The target was a GIY-YIG nuclease family protein from Actinomycetes: MTATLPTGPILTVGRLGSLPGAAGRYFHQSLFEAIPWSRRWIFDDADIVTAIYLISDSQDRLRWLGQVNRNDGLPGRLAQHHTSPTKRAVFAKIRILHLADWTPPEAIDTIEGRCADLLQIRQSMRPRVWPSASAWPELVV

The starting binder was a nanobody: DVQLQASGGGSVQAGGSLRLSCVASQNISRLLAMGWYRQVPGSQRERVALILLNLIRPAGSVEGRFTISRDNAKNSIYLQMNNLKPEDSAVYYCRATLDGDYWGQGTQVTVSS

Co-folded model of the target and the binder:
């Protein structure tokens, strides 16, 4: 990654409200009332292993849209992000789109891509690249 | 600071039920997280159930037998424990997270076969 992170749109109620639909039949829950980045340790016991997550700055501007589907789950992914001084400088809040634990990897990719389309970030947050959502009706709905 | 007082433990036969209560000294509506943990002597505390804002995460080890809930009007969180087994015997602690991490003093649950 470069020394600076792109800045995305403000995560308004309207923008966040469109995201549960992107998960389709794999939707489990959403946690869109933001958790402070300084309190990310509360996820250590939450057993969130499969999710799309959104990290914003203190002004609720999107700074990272990502996925987790790892043995160490969400805590492992957040710890990895925290090793970066560039990310520590701007990451302020976490929001979660929690997916079913059995969600296939290609469906997770497609859901992430659909979220990127709904947030309209493919152009505005370059050089970041998100997966295609073209298979979304077939794999997720 | 948040002070937590856990109660409702006791002795029960296998297959029975208990309801644990945890009363907070402050308004619980602003807590980031609330949970119940248990500990057998010589072991680490383990999560039994967690409320993270609106997300509820029971531990797989309780296999859907336990339900966590809260009553903001009474500043209380609860753990309903059904179909209790001898391996559920432990000291049960409530936990709350606001500006820090706060623990109750615990309540003993003993399940006899």
């Amino acid at each position: 990654m470069t020394a600076t992170l792109p800045t995305g749109p403000i995560l308004t109620v309207g923008r966040l409200g469109s995201l549960p639909g992107a998960a389709g039949r794999y939707f489990h829950q959403s946690l869109f009332e933001a958790i402070p980045w300084s309190r990310r340790w509360i996820f250590d016991d939450a057993d969130i292993v499969t999710a799309i997550y959104l990290i914003s700055d203190s002004q609720d501007r999107l700074r990272w849209l990502g996925q987790v589907n790892r043995n160490d789950g969400l805590p492992g992914r957040l710890a990895q992000h925290h090793t970066s001084p560039t990310k520590r400088a701007v990451f302020a809040k976490i929001r979660i789109l929690h997916l079913a634990d059995w969600t296939p990897p290609e469906a997770i990719d497609t859901i992430e891509g659909r979220c990127a389309d709904l947030l309209q970030i493919r152009q505005s947050m370059r050089p970041r690249v998100w997966p295609s959502a073209s298979a979304w009706p077939e794999l997720v709905v | 600071d948040v002070q937590l007082q856990a109660s409702g433990g006791g002795s029960v036969q296998a297959g029975g039920s208990l309801r644990l209560s945890c009363v907070a000294s402050q308004n619980i509506s602003r807590l980031l997280a609330m949970g119940w943990y248990r500990q057998v002597p010589g072991s680490q505390r383990e999560r039994v159930a967690l409320i993270l804002l609106n997300l509820i995460r029971p531990a797989g080890s309780v296999e859907g037998r336990f339900t966590i809930s809260r009553d903001n009007a009474k500043n209380s969180i609860y753990l309903q424990m059904n179909n209790l087994k001898p391996e559920d015997s432990a000291v049960y602690y409530c936990r709350a997270t606001l500006d820090g991490d706060y623990w109750g003093q615990g309540t003993q649950v003993t399940v006899s076969s």

The site on the target combined a hydrophobic patch (Leu31, Ile35, and the helical Trp41, Ile42 and Phe43) with the acidic residues Glu33, Asp45 and Asp47. The nanobody met it with all three CDR loops and part of its framework. Residues are numbered sequentially along each chain, not by an antibody scheme. All structures and effects on binding described here were predicted by a model, and none was measured at the bench.

The first design changed the binder's Leu98 to Tyr in CDR3, where the leucine's backbone had hydrogen-bonded to target Arg39. The swap was predicted to be tolerated, with no gain, and was not kept. Tyrosine retained the bond, and the binder's Asp99 added a backbone bond to the same arginine. A main-chain contact probably cared little about the side chain.

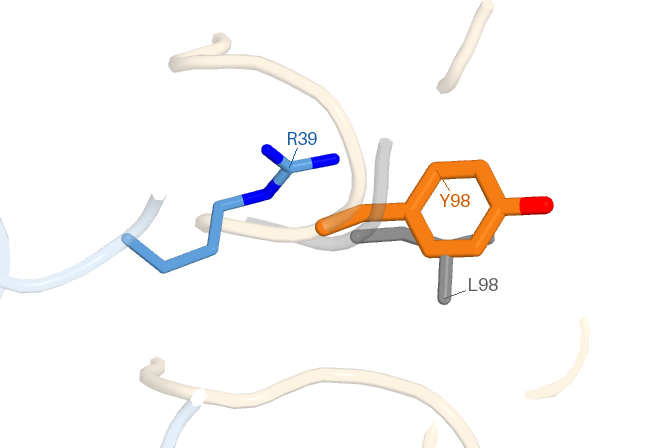
Leu98 to Tyr beside target Arg39, with the old side chain in gray, the new one in orange and the target in blue. Only one of the repeated predictions is pictured each time, with dashes for its possible hydrogen bonds; the description keeps to bonds found in a majority of the models.

In CDR2, the binder's Ile56, which only grazed target Gln29, went to Asn. The calculation disfavored this design. It gave no reliable model of the complex, so there were no contacts to explain the result, and isoleucine stayed.

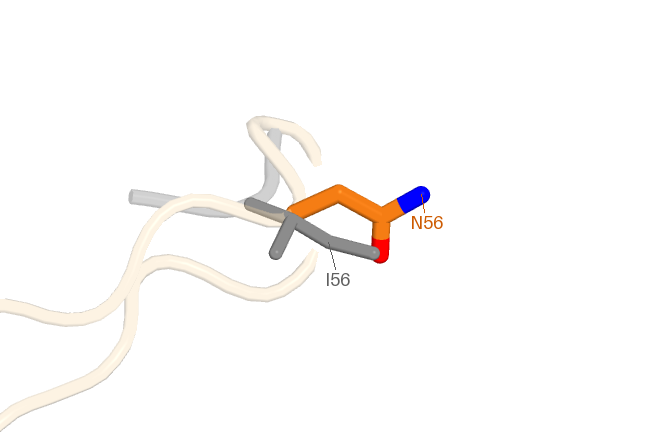
Ile56 to Asn, with no target residue near enough to be drawn.

The next swap in that loop was Asn54 to Ser. The asparagine had lightly brushed target Gln29, Ser30 and Leu31. Predicted affinity was higher, and this design became the current lead. Serine formed a hydrogen bond to target Glu33, suggesting that its short hydroxyl side chain was better placed than the amide to meet the carboxylate.

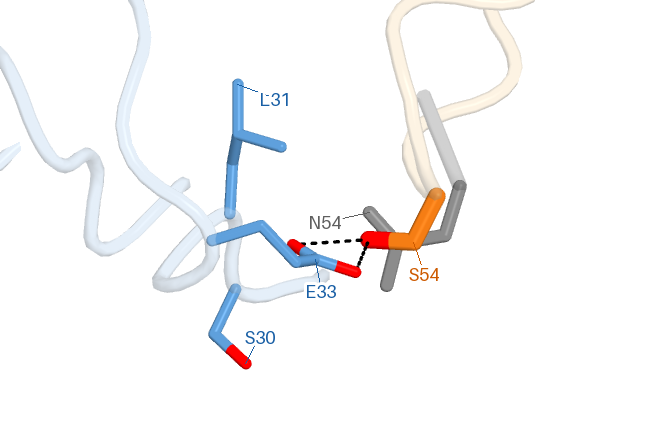
Asn54 to Ser with target Ser30, Leu31 and Glu33.

On that background came Asp101 to Thr in the binder's CDR3, where the aspartate had rested against target Trp41. The change was expected neither to help nor to hurt, and was set aside. Threonine hardly reached the tryptophan, while binder Arg57 picked up a contact with target Ala46. The aspartate's contact seemed to contribute little.

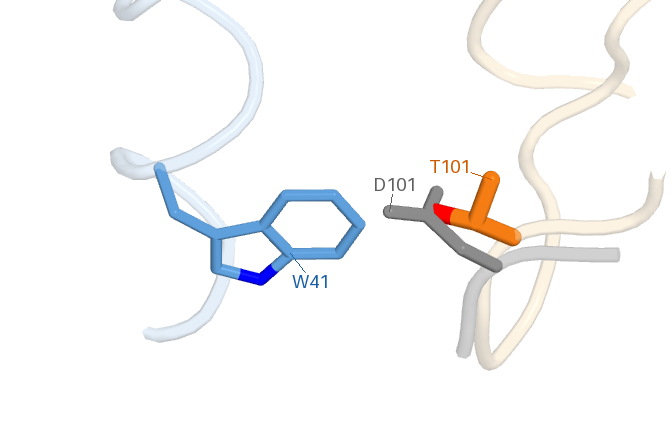
Asp101 to Thr next to target Trp41.

Also in CDR3, Arg95 to Tyr replaced a residue that had formed a salt bridge with target Asp45. This was predicted to be damaging. The tyrosine lay against target Trp41 and the binder shifted, so that framework residues Tyr37 and Arg47 lost their hydrogen bonds to Asp45. Binder Arg47 paired with target Asp44, and binder Leu32 traded target Pro36 for Ile35 and Ile42. These gains apparently could not replace the polar network around Asp45.

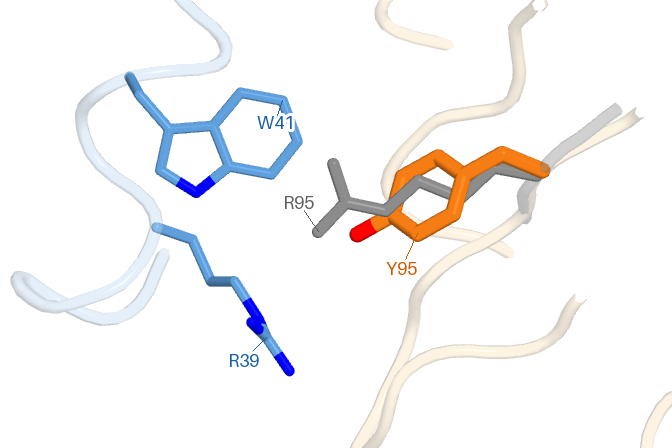
Arg95 to Tyr with target Arg39 and Trp41, the old binder superimposed on the new pose.

Another design took the same salt-bridging Arg95 to Val. Predicted affinity was far lower than for the current lead, and no dependable pose emerged. Valine had neither the charge nor the reach to pair with target Asp45, and losing that pairing was the simplest reading of both swaps here. Arginine was retained.

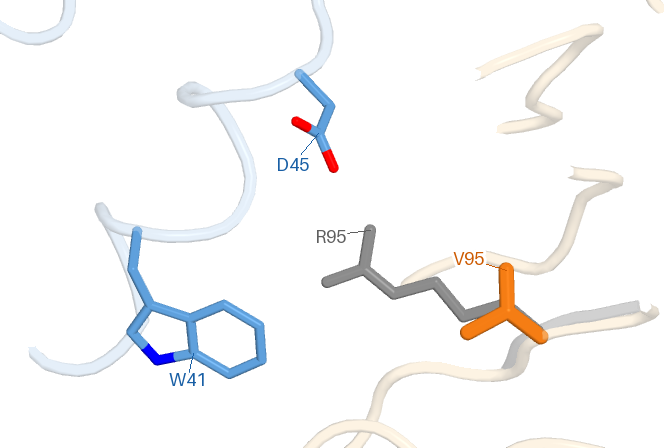
Arg95 to Val with target Trp41 and Asp45, the variant superimposed on the earlier design's pose.

Back in CDR2, Leu52 to Ile altered a side chain seated on target Ile42 and Phe43. The calculation strongly favored it, making this the current lead, with Ser54 carried along. Isoleucine held both contacts and added target Ile35. Binder Leu32 also gained target Ile35 and Ile42, although binder Leu55 lost Gln29. Since leucine and isoleucine are isomers, shape was the likely cause: branching nearer the backbone may have let CDR1 and CDR2 settle more snugly on the hydrophobic patch.

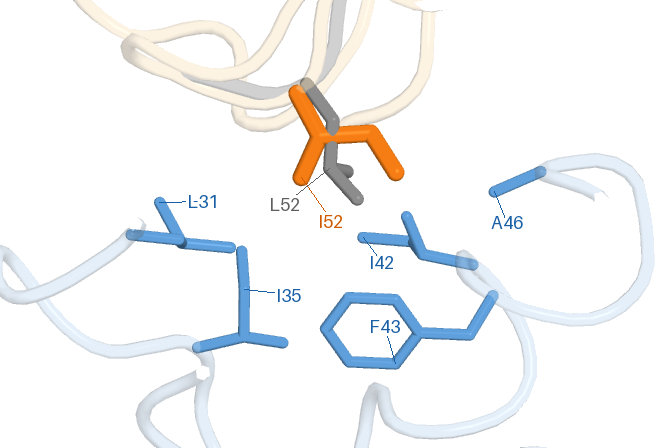
Leu52 to Ile among target Leu31, Ile35, Ile42, Phe43 and Ala46.

Leu98 to Tyr was then tried on this lead, whose leucine still made its backbone bond to target Arg39. Predicted affinity was essentially unchanged, so leucine stayed. Tyrosine made the same bond and nothing more, again consistent with a main-chain role.

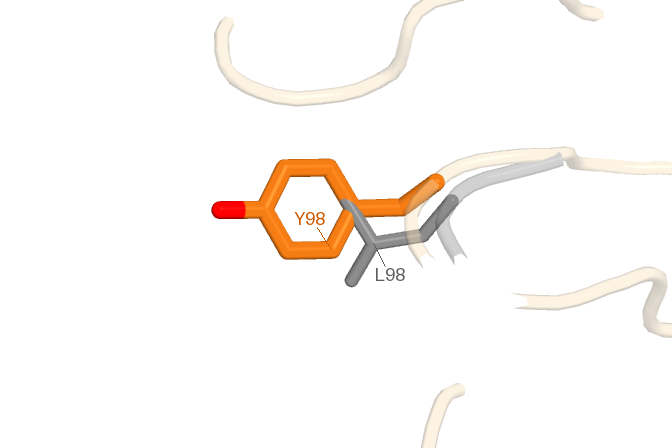
Leu98 to Tyr, with no target residue within drawing distance.

Asp101 to Thr was also revisited, with the binder's aspartate still lying against target Trp41. The swap was predicted to be tolerated but brought no advantage and was dropped. Threonine only skimmed the indole ring, a loosening that seemed to cost little.

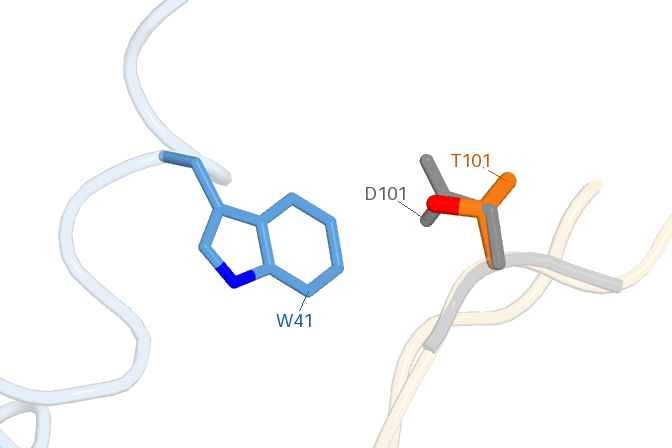
Asp101 to Thr alongside target Trp41.

The following design changed Leu55 to Ala in CDR2, where the leucine had been in contact with target Leu31. It was expected to hurt badly and was discarded. The binder could no longer be placed with confidence, so any explanation was tentative, but a lone methyl group was probably too small to cover that end of the hydrophobic patch.

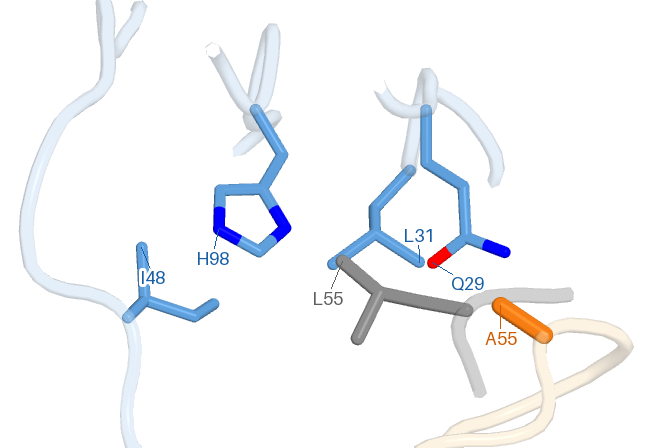
Leu55 to Ala with target Gln29, Leu31, Ile48 and His98.

In CDR1, Leu32 to Gly acted on a residue that touched target Ile35, Pro36, Arg39 and Ile42. The calculation strongly disfavored it, and the lead was unchanged. Glycine made no lasting contact with the target, and binder Thr97 lost its hold on target Ile42. The leucine had probably both filled space over the patch and supported neighboring contacts, and glycine may also have loosened the loop.

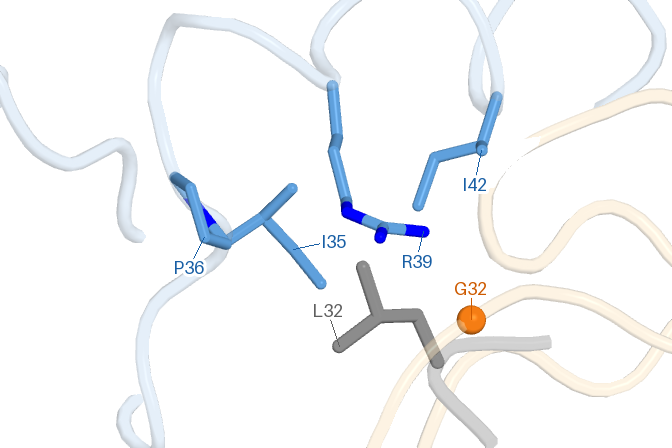
Leu32 to Gly facing target Ile35, Pro36, Arg39 and Ile42.

Next came Arg57 to Leu in CDR2. The arginine had hydrogen-bonded to the backbone of target Ala46 and Asp47, leaned on Ala46 and His98, and formed salt bridges with Asp47 and the target's own Asp101. The swap was predicted to be advantageous and joined Ile52 and Ser54 in the current lead. Leucine kept only the Ala46 contact, while binder Leu55 gained target Gln29 and Ser30 and binder Leu53 lost target Glu33. The contacts alone did not explain the gain. Perhaps the arginine's polar bonds had scarcely repaid the cost of desolvating and ordering it, and a compact nonpolar residue let the loop sit better.

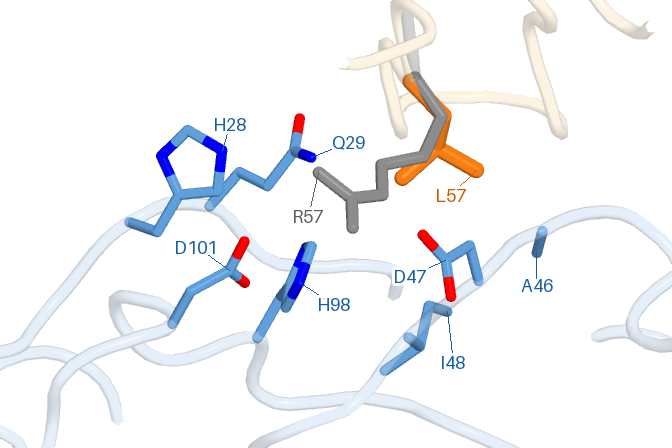
Arg57 to Leu with target His28, Gln29, Ala46, Asp47, Ile48, His98 and Asp101.

The binder's new Leu57, resting on target Ala46, was then changed to Asn. Predicted affinity was lower, and leucine stayed. Asparagine hydrogen-bonded to the Ala46 backbone, and binder Ile52 gained target Leu31, but binder Leu55 lost target Ser30. As with arginine, a polar bond here seemed to be worth less than a simple nonpolar fit.

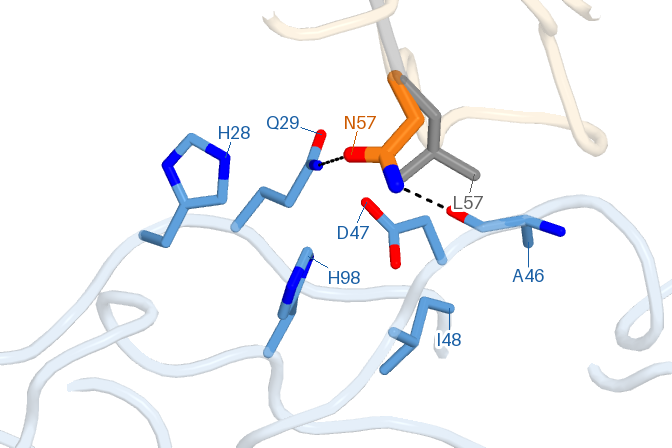
Leu57 to Asn near target Gln29, Ala46, Asp47, Ile48 and His98.

One position earlier in the binder, Ile56 to Gln replaced a residue whose backbone by now hydrogen-bonded to target Gln29. This was expected to hurt and was not adopted. Glutamine preserved the bond, while binder Leu53 regained target Glu33 and binder Leu55 lost target Ser30. With both amides disfavored at this position, the isoleucine may have been helping to shape CDR2 through its hydrophobic, branched side chain.

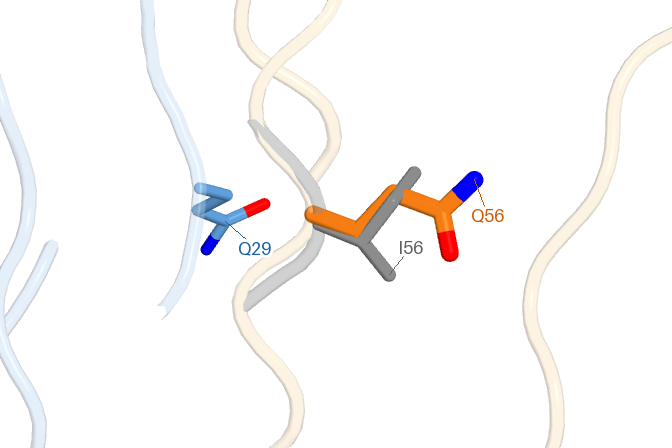
Ile56 to Gln beside target Gln29.

Leu57 to Tyr put an aromatic ring where the binder's leucine had touched target Ala46. It was predicted to be severely damaging, and the lead stood. Tyrosine reached both Ala46 and Ile48 of the target, and binder Leu53 touched Glu33 again, but binder Ser54 lost a hydrogen bond to the backbone of target Ser30. The ring was plausibly too bulky, winning a local contact while disturbing the rest of the loop.

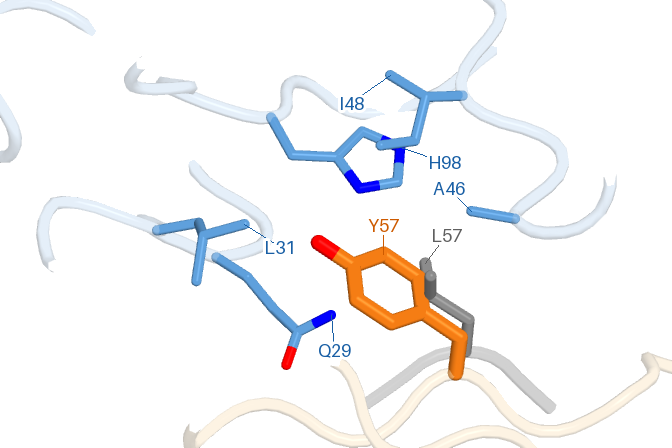
Leu57 to Tyr among target Gln29, Leu31, Ala46, Ile48 and His98.

Asp101 to Thr was applied to the current lead as well, where the binder's aspartate again contacted target Trp41. The calculation had no real preference, and aspartate remained. Threonine made only a glancing contact, as before, suggesting that neither the charge nor close packing mattered much there.

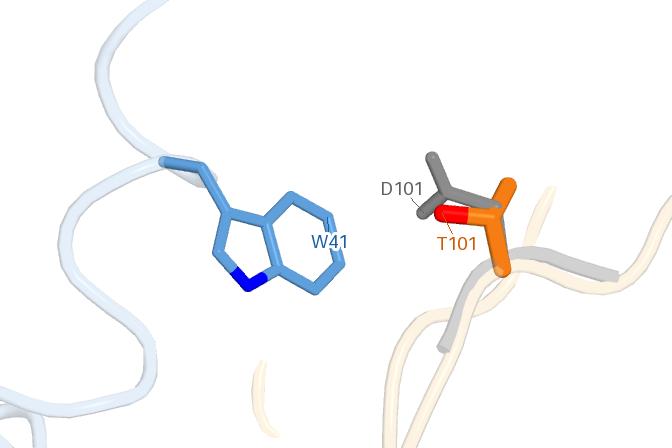
Asp101 to Thr shown with target Trp41.

The best design overall combined Leu52 to Ile, Asn54 to Ser and Arg57 to Leu, all in CDR2. Its predicted affinity was far higher than that of the starting nanobody, and its interface was modelled with confidence.

Its sequence was: DVQLQASGGGSVQAGGSLRLSCVASQNISRLLAMGWYRQVPGSQRERVALIILSLILPAGSVEGRFTISRDNAKNSIYLQMNNLKPEDSAVYYCRATLDGDYWGQGTQVTVSS

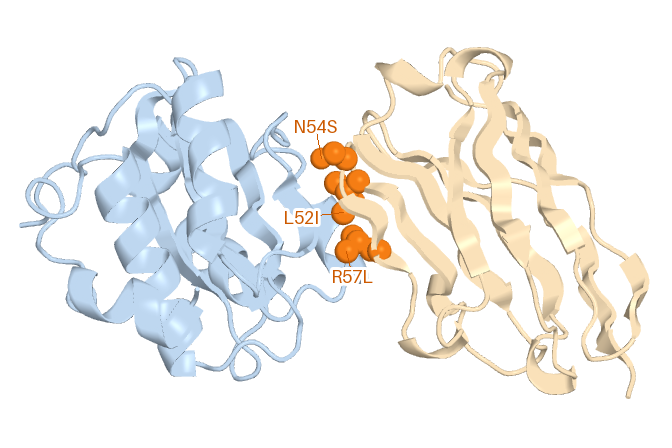
The whole final complex, with the target in pale blue, the binder in pale orange and the side chains that differ from the start as orange spheres.

Taken together, the predictions favored a binder that covered the target's hydrophobic patch with well-fitted aliphatic side chains: Leu32 over target Ile35, Pro36 and Ile42, Ile52 against Ile35, Ile42 and Phe43, and Leu55 on Leu31. They also favored specific polar partners, with binder Arg95, Tyr37 and Arg47 gathered around target Asp45, and a small hydroxyl at position 54 for target Glu33. At binder position 57, a medium-sized nonpolar residue on target Ala46 was preferred to the charged, polar and aromatic alternatives tried, and at position 56 isoleucine was preferred to an amide. Binder positions 98 and 101 accepted the one alternative tried at each, without benefit. The changes to avoid, by these predictions, were trimming the binder's Leu32 or Leu55, giving up the Arg95 salt bridge, placing an amide at 56 or 57, and crowding position 57 with a large ring.